Q: The target is a STAS domain-containing protein from Spirochaetota, or possibly one domain of it.

Target sequence: MIQLIDDENQILITIDNNDLYFKAMGHITANLCFPLRDMVLKRLSLFTCPFEIFFDLSETKYMDSTFLGILVGLEKKLHGTFGNHLYIINPNEISVKLMKNMGLDRFLKIVCQDVEKNLHYELFDEDVQVNELEKCKIVLTSHKELSALSDENKKKFELLQEVLEKEIKDKQK

Starting minibinder: MFSRALLRALLEHFGDQADEDDDEVLELLKELADAAEKGVSPEEFEEELQKAEDAAEGNLTVFFFDLLFILRRFYERNQQ

Backbone model:
């Protein structure tokens, strides 16, 4: 029997009419999101058909700032490519407060309604190898996205960005 | 390569903005940084990291994980 991921820290995926539907369950940190980010960016690079992204957060308990920055970056790229959007579906009160405090509510489309279709989610377990240097670059980029949203965010993350920039510079020698 | 001093400044910066509820988490992060600097065994480092993660559950939803990411990379470099 295939064992379920413990405590359901996982991302589920389905594709319906070319649109991407993700469902994030449990504690969502950057390690779960690197393959997801890679998959979406590859899909955008093909420029074959426009699509939208729906991110169901109804069973999400925790999100880190790297994940939030990845969502902002993906929204910008999707909108810049097709004029389409990334939708956040049914976040709980804690998640809404977190996203508002970071300024995401002015940038992402947050929907607190039942948008369900007969969706048949599957486990997103794409094994994409992201080396440590690339992880650092993604974390840095994600926090730059958040910093661009407000002066408050910029102040919060600037020292972290400095640390990451030095780590990347050392690895590139 | 970021320095020990810069790592400590980052932890103090985070601590200066933390609420009272975050004080125990911050202390565990400082202990993890100390363990990384001492070059403790991988098993011992993972044990300390797990303590920090357990203490943060339900408290922090911001860049706490990014601090753990940085500390793990600092530890791994010191193991060379």
């Amino acid at each position: 029997m295939i064992q379920l991921i413990d405590d359901e820290n996982q991302i589920l995926i389905t594709i319906d009419n070319n649109d991407l539907y993700f469902k994030a369950m449990g504690h969502i940190t950057a390690n779960l999101c690197f393959p997801l980010r890679d998959m979406v960016l590859k899909r955008l690079s093909l420029f074959t058909c426009p699509f939208e992204i729906f991110f169901d957060l109804s069973e999400t308990k925790y999100m880190d700032s790297t994940f939030l920055g990845i969502l902002v970056g993906l929204e910008k790229k999707l909108h810049g490519t097709f004029g389409n959007h990334l939708y956040i579906i049914n976040p709980n009160e804690i998640s809404v407060k977190l996203m508002k405090n970071m300024g995401l509510d002015r940038f992402l489309k947050i929907v607190c309604q039942d948008v369900e279709k007969n969706l048949h989610y599957e486990l997103f377990d794409e094994d994409v190898q992201v080396n440590e240097l690339e992880k650092c670059k993604i974390v840095l980029t994600s926090h730059k996205e958040l910093s661009a949203l407000s002066d408050e965010n910029k102040k919060k993350f600037e020292l972290l960005q400095e640390v990451l920039e030095k780590e990347i510079k050392d690895k590139q020698k | 390569m970021f320095s020990r001093a810069l790592l400590r400044a980052l932890l103090e910066h985070f601590g200066d903005q933390a609420d009272e509820d975050d004080d125990e988490v911050l202390e565990l992060l400082k202990e993890l940084a100390d363990a990384a600097e001492k070059g403790v065994s991988p098993e011992e480092f993972e044990e300390e990291l797990q303590k920090a993660e357990d203490a943060a559950e339900g408290n922090l939803t911001v860049f706490f994980f990014d601090l753990l990411f940085i500390l793990r990379r600092f530890y791994e470099r010191n193991q060379q």

A: All structures and binding outcomes here are computed, not measured.

Q: What do the binder mutations F64Y, F69L and R73K do in round one?

A: They are predicted to weaken binding. On binder helix 4, F64 grazes target Y62, F69 packs on target K135 and C136, and R73 forms salt bridges with target E132 and E167. The variant has no reliable pose, so the cause is unclear.

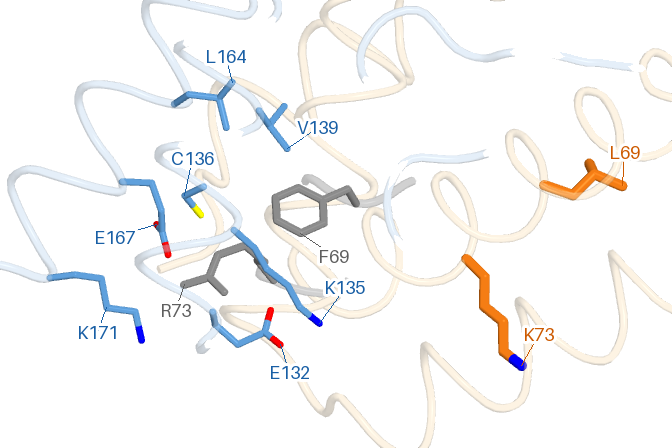
R73K and F69L overlaid on the earlier pose near target E132, K135, C136 and E167, with old side chains gray, new ones orange and target residues blue. In every panel, a dashed line is a polar contact in that particular model; a bond that most other predictions lack is treated as absent in the text.

Q: How does L10F fare?

A: It is a poorer predicted binder. L10, on helix 1, rests against a hydrophobic patch of target L159, L160 and V163. Phenylalanine's placement is uncertain, but its ring may be too bulky there.

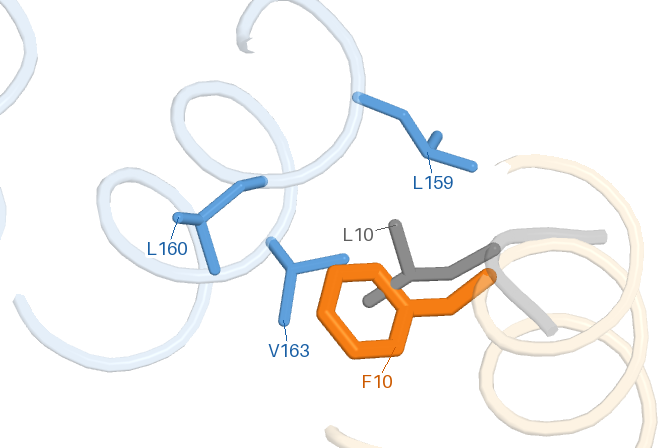
L10F beside target L159, L160 and V163.

Q: What about H13L?

A: The modelled interaction gets weaker. H13, also on helix 1, packs on target L159. Leucine should suit such a neighbour, so histidine's shape or polar ring may matter, though no dependable pose confirms this.

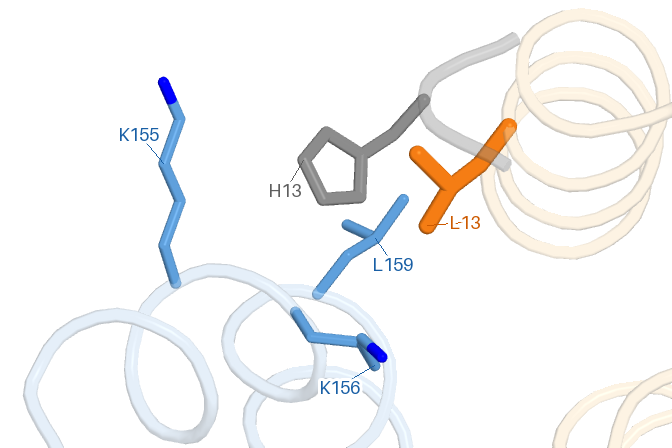
H13L near target K155, K156 and L159.

Q: What happens with L60F, V62N and D66W?

A: The set is predicted to destabilize the complex. In the binder's loop, L60 brushes target Y62 and V62 packs on target L98 and M102. On helix 4, D66 hydrogen-bonds to target S65, T66 and H143. The new arrangement is unresolved, but a polar group against hydrophobic residues, or a large ring among polar partners, could be costly.

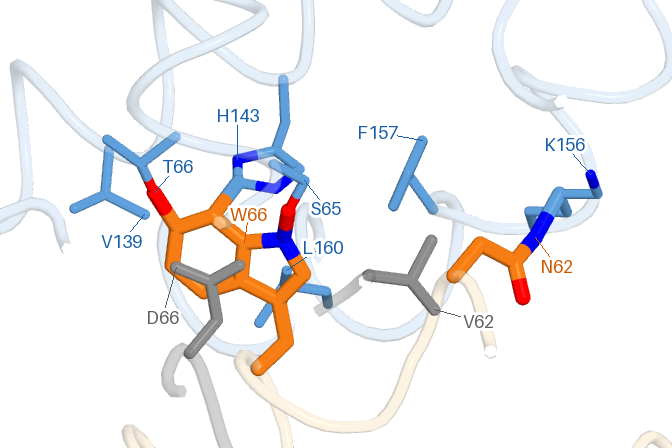
D66W and V62N with target S65, T66, H143 and F157.

Q: And L10S?

A: This mutation is predicted to be deleterious. No trustworthy pose emerges, but small, polar serine probably cannot cover target L159, L160 and V163. Together with L10F, it suggests a need for a medium-sized hydrophobic side chain.

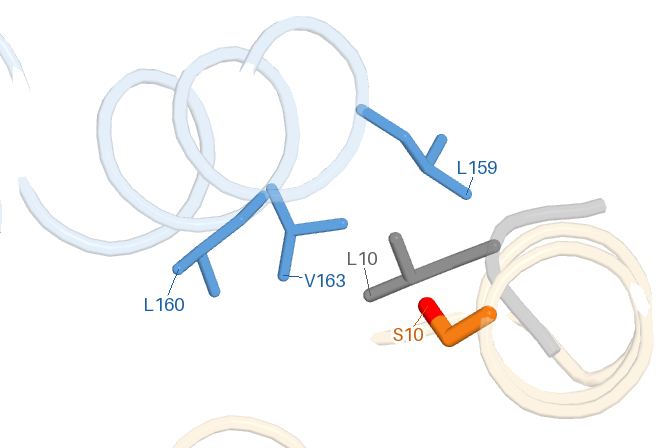
L10S beside target L159, L160 and V163.

Q: What comes of H13F with D66L?

A: Predicted binding weakens, and the docking is uncertain. Binder H13 lies on target L159, while D66 has hydrogen-bond partners that leucine's side chain cannot satisfy. That loss is a plausible cause, although H13F may contribute.

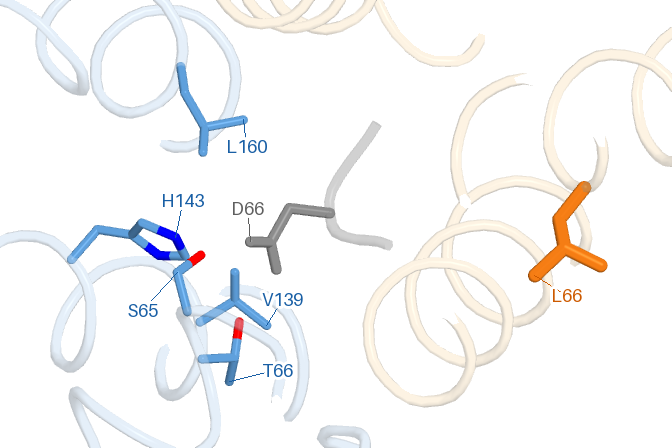
D66L overlaid on the earlier pose near target S65, T66 and H143.

Q: How does V62L do?

A: It is predicted to strengthen binding and becomes the working design. Like valine, this loop leucine bonds backbone to backbone with target S65 and packs on target L98 and M102. It adds packing and another backbone hydrogen bond to S65, so the longer side chain probably fills the site better. Binder L6 also gains contact with target E162.

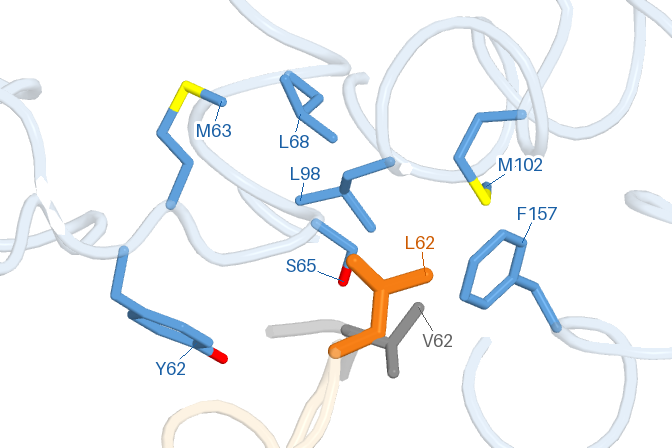
V62L among target S65, L68, L98 and M102.

Q: What is the effect of F2M and I70V?

A: The pair gives a poorer predicted binder than the working design. F2, near the binder's N terminus, packs on target V163, K166 and E167, and I70, on helix 4, on target V163 and L164. Smaller side chains may cover this helix less well, but there is no firm pose to check.

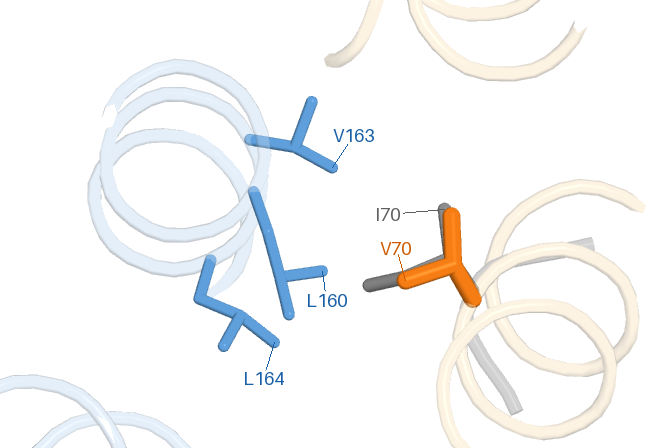
I70V beside target L160, V163 and L164.

Q: What about F65Y and R73I?

A: The modelled interaction gets much stronger, and both join the working design. Binder Y65 packs on target T29 and Y62, as phenylalanine does. I73 trades arginine's salt bridges for packing on target E132 and E167, and escapes the nearby positive charge of target K171. Isoleucine may suit the glutamates' carbon stems, and binder L62 gains a backbone hydrogen bond to target Y62. Neither mutation can be credited alone.

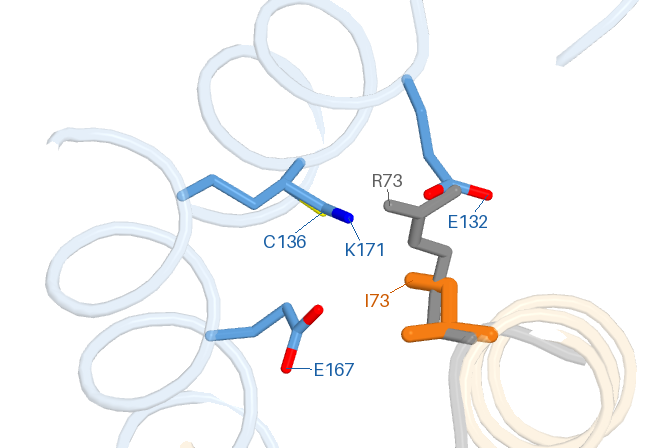
R73I with target E132, C136, E167 and K171.

Q: Where do F63N and Y65Q lead?

A: They are predicted to destabilize the complex severely. The binder's loop residue F63 packs on target F157 and L160, and Y65 on target T29 and Y62. Polar amides probably cannot replace those broad aromatic surfaces, though their own contacts cannot be placed reliably.

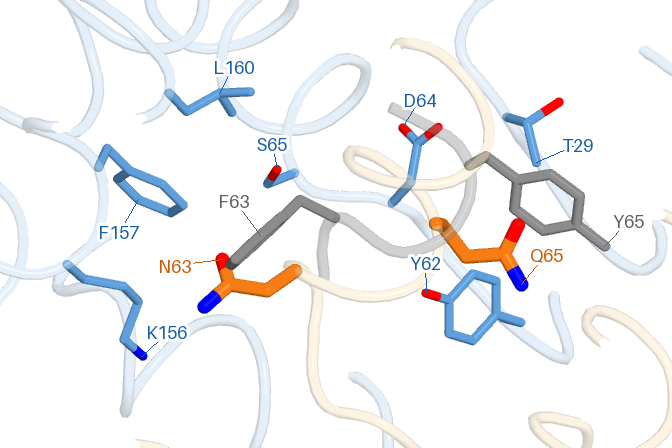
F63N and Y65Q near target T29, Y62, F157 and L160.

Q: How do G15A, Q17F and E48L fare?

A: They yield a better predicted binder, and all are carried forward. On helix 1, F17 packs on target K156, as glutamine does, perhaps covering more of the lysine's carbon chain. Positions 15 and 48 make no lasting target contact before or after, though alanine may steady helix 1. Binder L62 loses its hydrogen bond to target Y62, and the contacts do not really explain the gain.

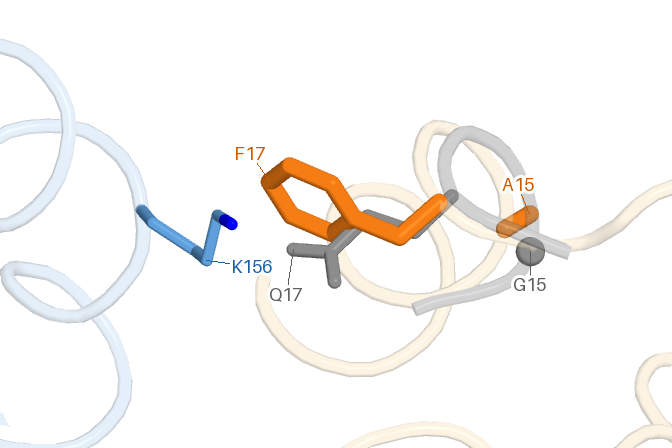
Q17F and G15A with target K156.

Q: What do F2I, L6E and T61S do?

A: They are predicted to weaken binding sharply. Binder I2 keeps target V163 and E167 but loses K166. On helix 1, E6 forms a salt bridge with K166 but gives up leucine's packing on target E162 and V163, and binder L10 loses V163 too. S61 retains the loop's backbone hydrogen bond to target Y62. The new charge pair seemingly cannot repay the lost packing.

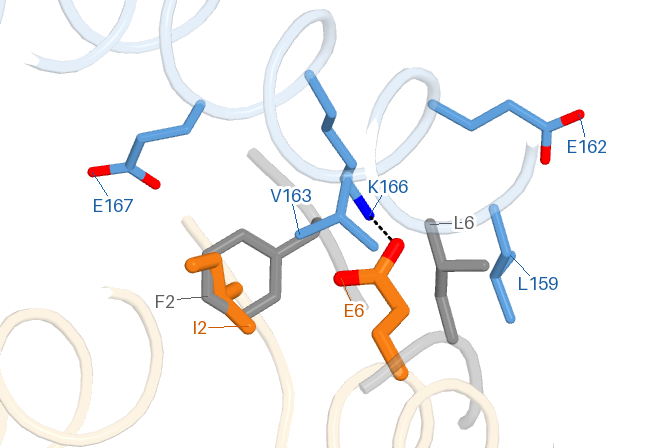
L6E and F2I along target E162, V163, K166 and E167.

Q: And M1Y, L6F and L10F?

A: This combination is predicted to be highly deleterious, with no convincing pose. Binder M1, L6 and L10 line the target helix from D170 back to L159, and the added rings may crowd it. L10F is already unfavorable alone, so the others' share is unknown.

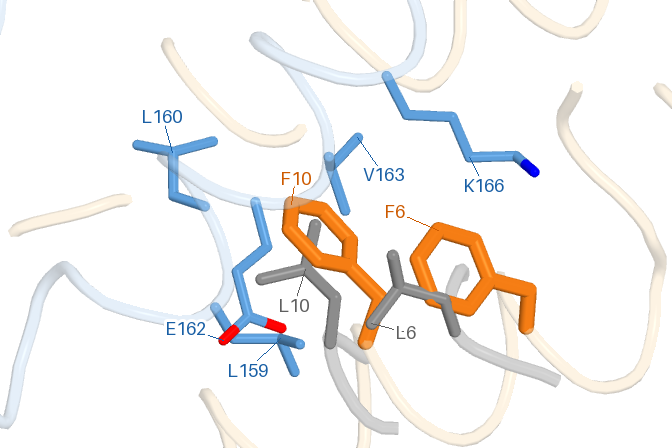
L10F and L6F against target L159, L160, V163 and K166.

Q: What happens with H13N, Y65G and D66A?

A: The modelled interaction becomes far weaker. In the working design, H13 hydrogen-bonds to the backbone of target K155 and K156 and packs on L159; asparagine keeps only the K156 bond. Binder G65 gains a backbone hydrogen bond to target D64 but loses the packing on T29 and Y62. A66 avoids aspartate's like-charge approach to D64, yet forfeits hydrogen bonds to target T66 and H143. These losses probably outweigh the gains.

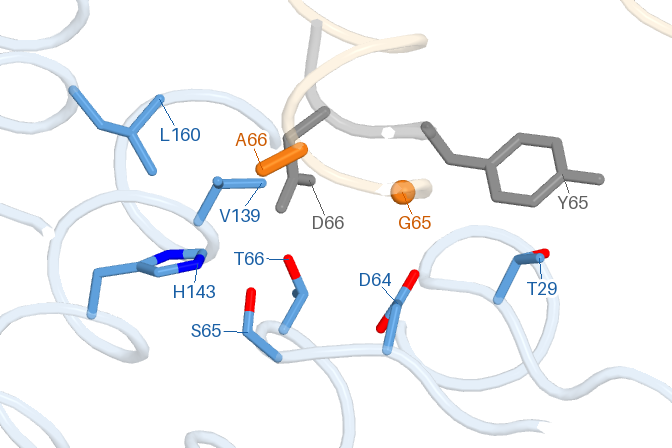
D66A and Y65G near target T29, D64, T66 and H143.

Q: What about Y65H, I73V and R77L?

A: The result is a much poorer predicted binder, whose pose is unsettled. Smaller side chains may weaken binder Y65's packing on target T29 and Y62, and I73's on target E132 and E167. Binder R77 only skims E167, but its role cannot be separated out.

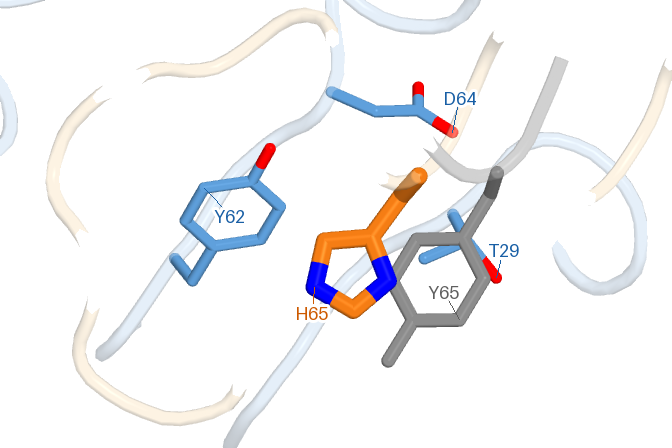
Y65H beside target T29, Y62 and D64.

Q: Which design is best overall?

A: The one carrying G15A, Q17F, E48L, V62L, F65Y and R73I. It is a far better predicted binder than the start, with a confidently modelled interface.

Its sequence: MFSRALLRALLEHFADFADEDDDEVLELLKELADAAEKGVSPEEFEELLQKAEDAAEGNLTLFFYDLLFILRIFYERNQQ

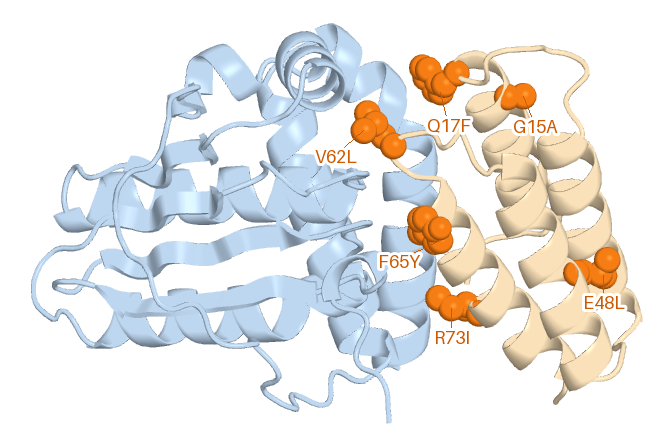
The final complex, with the target pale blue, the binder pale orange and side chains that differ from the start as orange spheres.

Q: What does this target want from a binder?

A: The predictions favor hydrophobic cover along the target helix around L159, L160 and V163, supplied by binder F2, L6, L10, F63 and I70. Single mutations give the clearest guidance: leucine over phenylalanine or serine at 10, histidine over leucine at 13, and leucine over valine at 62, against target L98 and M102.

Combined mutations more tentatively favor aromatic rings at binder 63 and 65, facing target F157 and Y62 respectively, F69 against target K135 and C136, and isoleucine at 73 between target E132 and E167. The polar anchors worth keeping are binder H13 and D66, the latter bonding to target T66 and H143, plus the loop's backbone bonds to target Y62 and S65.

The predictions argue against shrinking the main packing residues or making them polar, crowding position 10, and trading hydrophobic contact for a salt bridge.